# Minibinder design against a Nevskiaceae Xre-like antitoxin

Target sequence: MKLKRIDTYTETDLPAAQRVADASAQAYGTDQHGSAVPAGDAGADWIVRRNAVGLRQAFAIAEAWELPQAALGTLLGTVPRNLQRWRQQVEAGEGLNLSADTVERLSYLLGIWKALGILLPTPANRLLWLRNANTDAPFNGQAPLARLLAGQVADLYVVRHYLDGARS

Starting binder sequence: MKEEVIKEMVKIAKEMVKEGGYDDNDEMSRGFYEKFSKVLEKYKGKLTEKTYKELLEMAFLLYFEYFPELRKRKR

In silico complex, binder last:
């Protein structure tokens, strides 16, 4: 499996955005929240709702990658108790505040998800890529998932940057 | 209509990447909110409630997708 064949995936954002939006729409459902945006505070409401959507997608990614809750916590720089609380809030249709660190981690994780969807057409190939040793820098014989689970923001950034280069 | 709005949002995100120069997350969030909320408001009365909500969530996901390129990691 070669990640260097990216020309067929790089110029369309529409199908990739639709796939991510479809997953989010299913998880987010119809709800009463967000329909009544307070006057003069629409920007703050936007941010907490954005965070909830990002987390819902992260939970879906963890399920697709078969990650235990502790592993997702490592990716997001948090502990399982926080993830349990956040999941309850998201499922209740609530927005939430997240640290700048968690928002940055979410951005890298979601970007990795999208890049893998563009580069590798099947879910099975995406899992194989994540789990198999990779000799390219920056993996140097590690599985990419092992690099991600090292737990630093820089680990997510490096994997995201590698995949963004493969997409171009 | 939905596809047209998505294309407009993606075009805006790519234009923001070309402009660059966001120094911090607050500035970037305000720029994103300002541009995408205007697009969604322009079309709000022309869309079903379901489609509007789907587009709003897609705008949120585009924020995360383009975040690293928008920030440039100056800090």
């Amino acid at each position: 499996m070669k990640l260097k064949r990216i020309d067929t995936y790089t110029e369309t954002d529409l199908p990739a955005a639709q796939r991510v939006a479809d997953a989010s729409a299913q998880a987010y459902g119809t709800d009463q929240h967000g329909s009544a945006v307070p006057a003069g505070d629409a920007g703050a409401d936007w941010i907490v709702r954005r965070n909830a959507v990002g987390l819902r997608q992260a939970f879906a990614i963890a399920e697709a990658w078969e990650l235990p809750q502790a592993a997702l916590g490592t990716l997001l720089g948090t502990v399982p108790r926080n993830l349990q609380r956040w999941r309850q809030q998201v499922e209740a249709g609530e927005g939430l505040n997240l640290s700048a660190d968690t928002v940055e981690r979410l951005s890298y994780l979601l970007g990795i998800w999208k890049a893998l969807g563009i580069l590798l057409p099947t879910p099975a190939n995406r899992l194989l890529w994540l789990r198999n040793a990779n000799t390219d820098a920056p993996f140097n014989g590690q599985a990419p998932l092992a690099r991600l689970l090292a737990g630093q923001v820089a680990d997510l950034y490096v994997v995201r940057h590698y995949l963004d280069g493969a997409r171009s | 209509m939905k596809e047209e709005v998505i294309k407009e949002m993606v075009k805006i995100a790519k234009e923001m990447v070309k402009e660059g120069g966001y120094d911090d997350n607050d500035e970037m969030s305000r720029g994103f909110y300002e541009k995408f909320s205007k697009v969604l408001e322009k079309y709000k009365g022309k869309l079903t409630e379901k489609t509007y909500k789907e587009l709003l969530e897609m705008a949120f996901l585009l924020y995360f997708e383009y975040f690293p390129e928008l920030r440039k990691r100056k800090r």

The target is an antitoxin Xre-like helix-turn-helix domain-containing protein from Nevskiaceae. The 75-residue binder lays its second and third helices across a mostly helical site. Target Trp46, Arg49, Arg50 and Val53 form one stretch, with Glu104 to Lys114 alongside and Arg160 beyond.

All structures and outcomes here are computed predictions, not measurements. Each variant is built on and compared with the baseline, the best design so far.

## 1. F60M + R71L

In binder helix 3, Phe60 rests on target Trp46, Arg49, Arg50 and Val53, while Arg71 grazes target Glu104. This variant is predicted to bind more strongly than the starting design and becomes the baseline.

The binder shifts, Met60 keeps the same partners, and Leu71 has no steady contact in this model. Flexible methionine may fit better than a rigid ring, but neither change is tested alone.

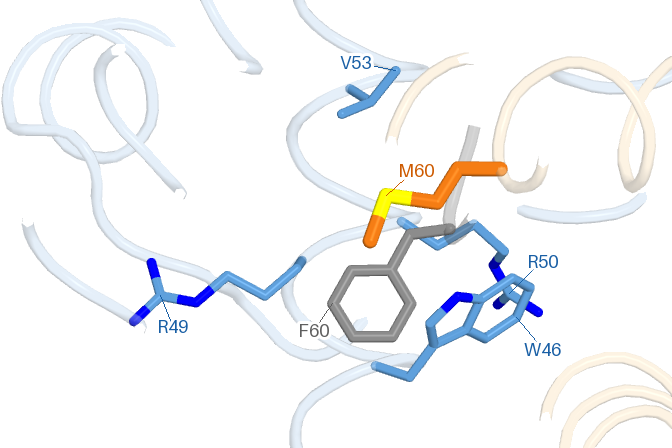
F60M beside target Trp46, Arg49, Arg50 and Val53, with the old side chain gray, the new one orange and target residues blue. Here and below, any dashes link polar atoms that lie close in one sampled model; the text goes by what most predictions agree on, which may be fewer bonds.

## 2. E34K + F67M

Binder Glu34, in helix 2, has no steady partner, and Phe67, in helix 3, lies against target Val103, Glu104 and Ser107. The pair is expected to worsen binding greatly and is dropped.

No reliable bound arrangement emerges. Losing the ring's packing is a plausible cause, though the charge reversal could contribute.

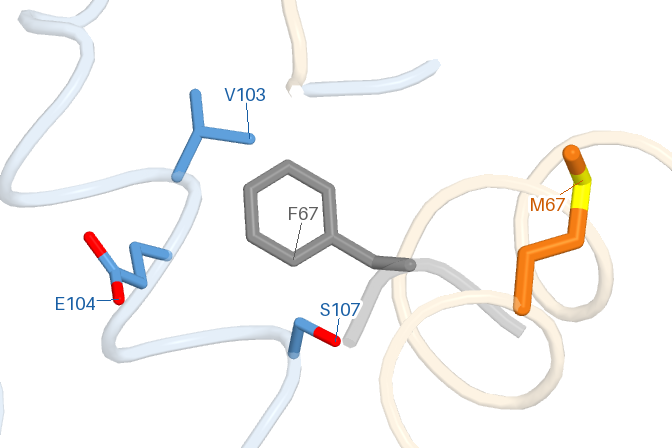
F67M overlaid on the baseline pose, with target Val103, Glu104 and Ser107.

## 3. L56D

Leu56 in binder helix 3 only brushes target Trp46. With L56D, the complex is predicted to form more readily, and the change is kept.

Asp56 hydrogen-bonds to target Trp46 and forms a salt bridge with Arg49, while binder Glu65 gains one with target Arg167. A small polar residue probably suits this spot beside an arginine better than leucine does.

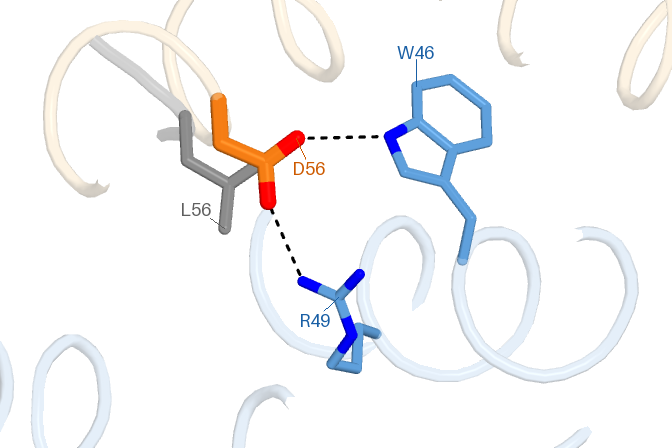
L56D with target Trp46 and Arg49.

## 4. M60Y + L61R

Binder Met60 sits on the target's Trp46 to Val53 stretch, and its neighbour Leu61 touches target Val53. In the model these changes seem to hurt badly, so the baseline stands.

Tyr60 adds a hydrogen bond to target Arg49, but Arg61 finds no stable partner. The binder moves, losing its hydrogen bond to target Trp46 and its salt bridge to Arg167. Either the bulkier ring or the lost nonpolar packing could be responsible.

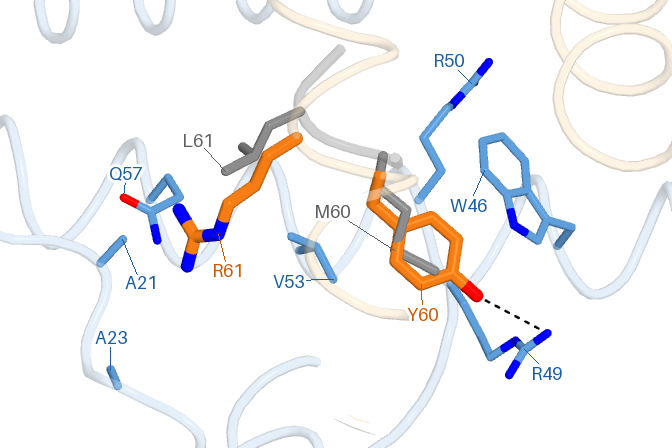
M60Y + L61R with target residues including Trp46, Arg49, Arg50 and Val53.

## 5. A59M

Ala59 in binder helix 3 lies just within reach of target Trp46. The A59M variant is a weaker predicted binder than the baseline and is set aside.

Met59 packs against that tryptophan, and binder Glu57 reaches target Ala21. These added contacts do not explain the loss.

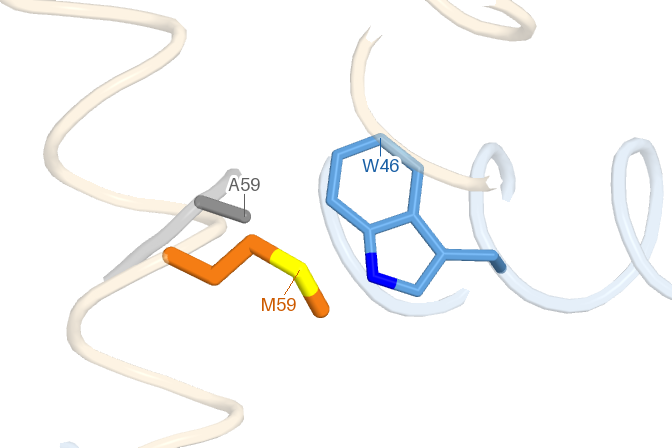
A59M with target Trp46.

## 6. K72M

Lys72, late in binder helix 3, leans on target Tyr157. K72M tends to leave computed binding alone and is not adopted.

Met72 only skims the tyrosine, and binder Phe67 slips off target Glu104 and Ser107 as the pose adjusts. The lysine's contact appears dispensable.

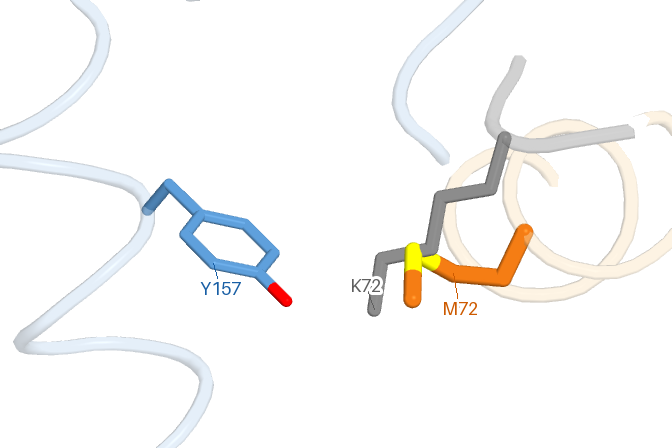
K72M with target Tyr157.

## 7. E57M

Glu57 in binder helix 3 packs against target Val53. If the binder undergoes E57M, its complex is expected to form less readily, so glutamate stays.

Met57 makes only glancing contact with target Ala21, Ser24, Ala25 and Val53. The binder resettles, gaining packing elsewhere but losing its hydrogen bond to target Trp46 and its salt bridge to Arg167. Glutamate may help hold a more favorable pose.

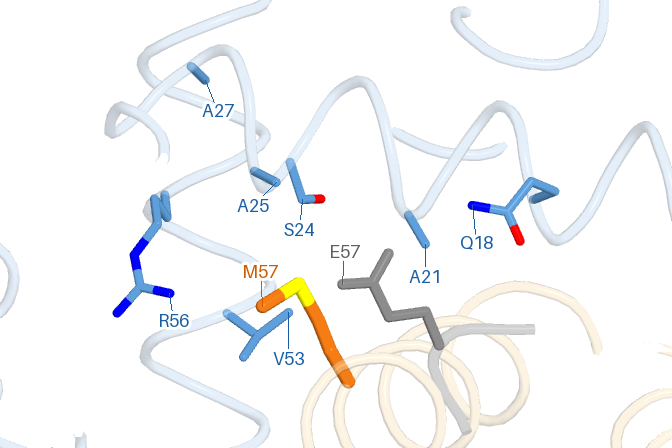
E57M with target residues including Ala21, Ser24, Ala25 and Val53.

## 8. K53Y + L71Y

In the current baseline, binder Lys53 touches target Tyr28, and Leu71, further along helix 3, touches target Glu104. These changes seem to hurt predicted binding severely and are discarded.

The binder cannot be placed with confidence, so there are no contacts to explain the result or single out either tyrosine.

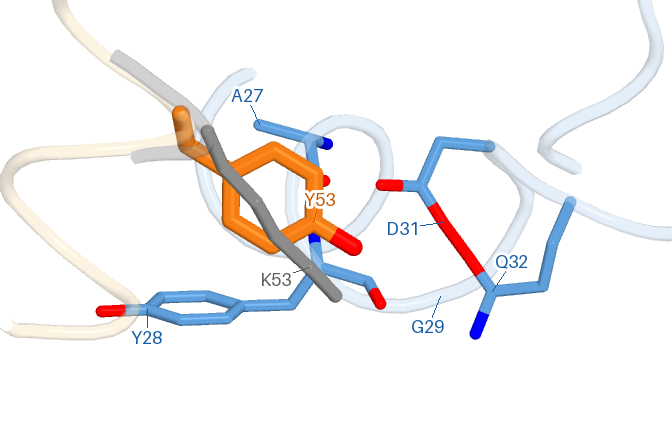
K53Y overlaid on the baseline pose, with target Tyr28 and its neighbours.

## 9. R30H + F64W

Arg30 in binder helix 2 forms a salt bridge with target Asp41. Binder Phe64 nestles among target Arg50, Gly54, Leu106, Ser107 and Leu110. The variant is modelled as a much weaker binder and is not kept.

His30 trades the salt bridge for packing on target Ile47. Trp64 additionally reaches target Val103 and hydrogen-bonds to the Arg50 backbone, but the pose moves and binder Glu65 loses its bonds to target Arg160 and Arg167. The larger ring may displace helix 3, though its effect is not isolated.

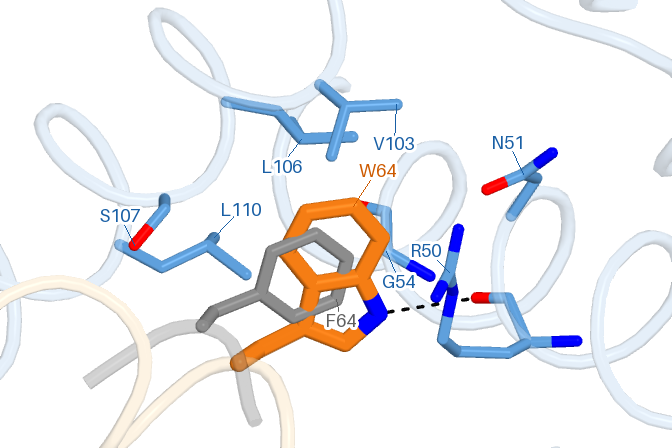
F64W with target residues including Arg50, Gly54, Leu106, Ser107 and Leu110.

## 10. F32M + Y63R

Phe32 in binder helix 2 grazes target Trp46. Binder Tyr63 lies against target Trp46 and Arg50, hydrogen-bonding to the latter. Together the changes tend to worsen predicted binding, and the baseline holds.

Met32 has no lasting contact in the shifted pose, and Arg63 sits close to target Arg50. Repulsion between these positive charges is a likely contributor.

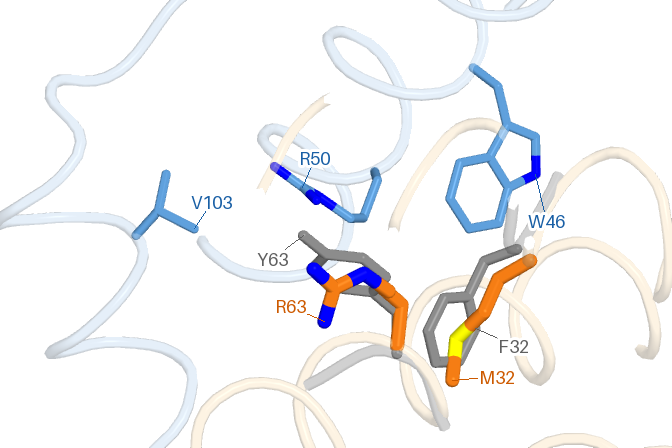
F32M + Y63R with target Trp46, Arg50 and Val103.

## 11. I6M

Ile6 in binder helix 1 contacts target Tyr9. With I6M, the complex is predicted to form about as readily, and isoleucine stays.

Met6 loses that contact, while the binder shifts to bring its Arg30 onto target Gly43 and its Phe32 onto target Trp46. These small differences may offset each other.

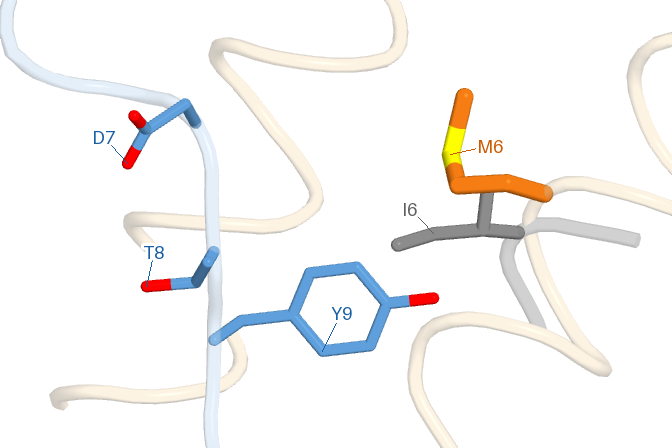
I6M with target Asp7, Thr8 and Tyr9.

## 12. D56S + L62I

Binder Asp56 bonds to target Trp46 and Arg49, and binder Leu62 touches target Tyr9. The changes seem to do nothing appreciable to computed binding and are not carried forward.

Neither new residue holds a steady contact, but binder Arg30 and Phe32 again gain packing. That may compensate, or position 56 may depend more on being small and polar than on aspartate's particular bonds.

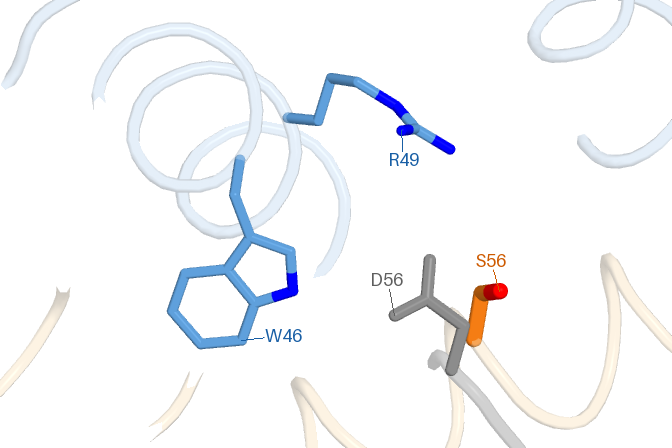
D56S with target Trp46 and Arg49.

## 13. K53W + M60Q

Binder Lys53 rests on target Tyr28, and binder Met60 on target Trp46, Arg49, Arg50 and Val53. This variant is predicted to bind far more weakly and is rejected.

The pose shifts, and Trp53 meets target Ala36, Pro38 and Arg49. Gln60 keeps methionine's partners and hydrogen-bonds to the target's Arg50 backbone. That bond may not repay the cost of stripping water from a polar amide.

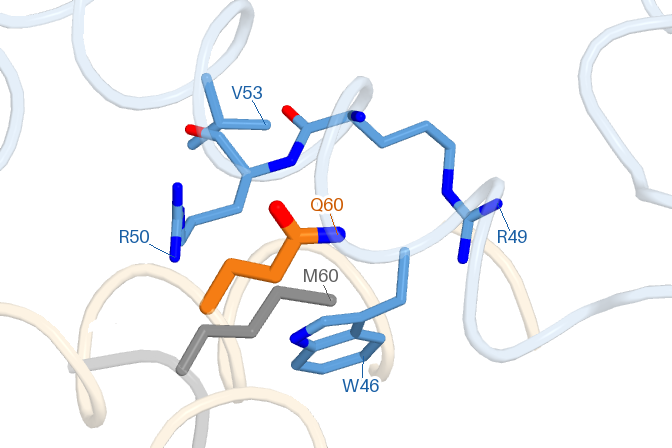
M60Q with target Trp46, Arg49, Arg50 and Val53.

## 14. K53W

Consider K53W alone, which replaces the binder lysine lying against target Tyr28. It leaves predicted binding about the same and is not adopted.

Trp53 settles on target Ala25 as the binder moves. This tolerance points to M60Q as the main liability in variant 13.

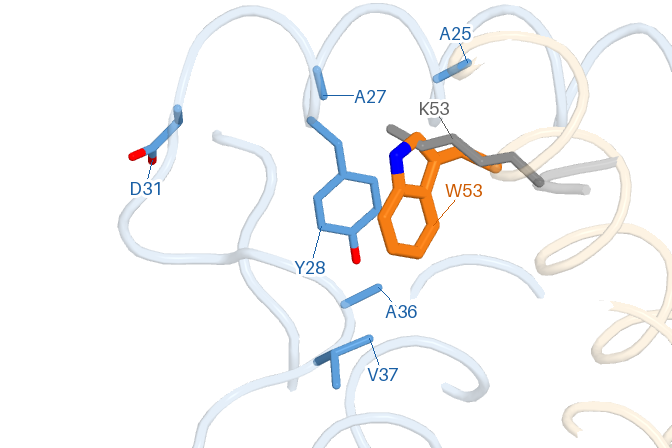
K53W with target residues including Ala25 and Tyr28.

## 15. R30Y + Y63F

Binder Arg30 pairs with target Asp41, while binder Tyr63 touches target Trp46 and hydrogen-bonds to Arg50. With both changes, the complex is expected to form more readily, and this becomes the baseline.

Tyr30 hydrogen-bonds to target Asp41 and covers Gly43 and Ile47, while Phe63 packs against target Arg50 and Val103. In the adjusted pose, binder Met58 reaches target Gln18, although binder Phe64 loses its backbone hydrogen bond to target Ser107 and binder Glu69 nears the like-charged target Asp164. Added nonpolar packing may outweigh these costs, but the credit cannot be divided between the changes.

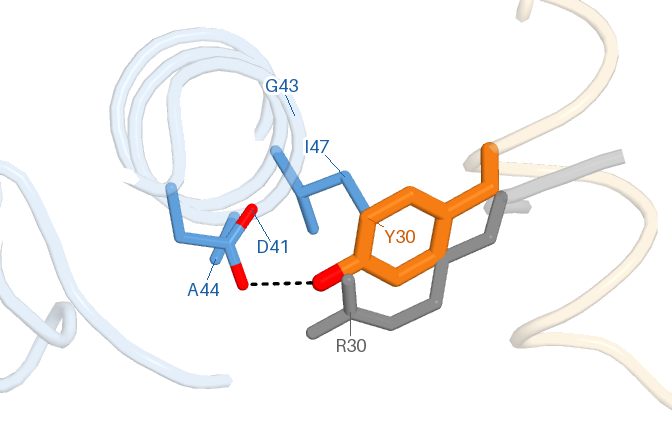
R30Y with target Asp41, Gly43, Ala44 and Ile47.

## The final design

The best design is variant 15, which carries R30Y + L56D + F60M + Y63F + R71L. It is predicted to bind far better than the start, with a confidently modelled interface.

Final sequence: MKEEVIKEMVKIAKEMVKEGGYDDNDEMSYGFYEKFSKVLEKYKGKLTEKTYKELDEMAMLLFFEYFPELLKRKR

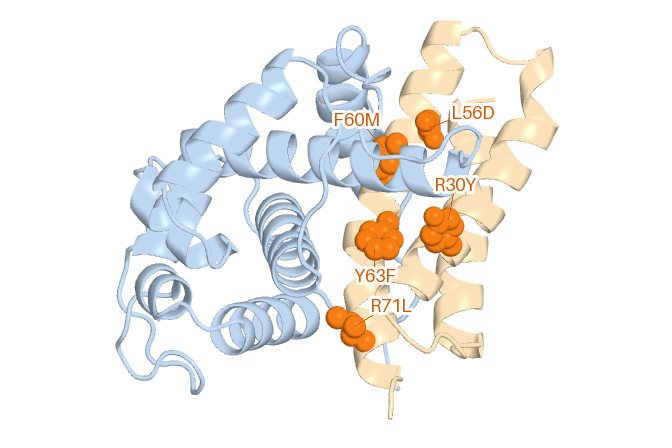
The final complex, with the target pale blue, the binder pale orange and side chains that differ from the start as orange spheres.

## What this target wants

The predictions favor a nonpolar face on binder helix 3. Flexible Met60 covers the target's Trp46 to Val53 stretch with Leu61 beside it, and phenylalanines at binder positions 63, 64 and 67 span target Arg50 and the Val103 to Leu110 surface.

Around this core, they favor polar groups: binder Ser29 toward target Arg50, binder Tyr30 toward target Asp41, and binder Glu65 toward target Lys114. Binder position 56 suits a small polar residue, 57 prefers glutamate to methionine, and 59 prefers alanine to methionine. Positions 6, 53 and 72 each tolerate a substitution.

The predictions argue against a polar side chain at binder position 60. Less certainly, because the evidence comes from paired changes, they disfavor arginine at 61 or 63, tryptophan at 64 and methionine at 67. Extra contacts alone are a poor guide, since several variants gain a hydrogen bond while predicted binding falls sharply.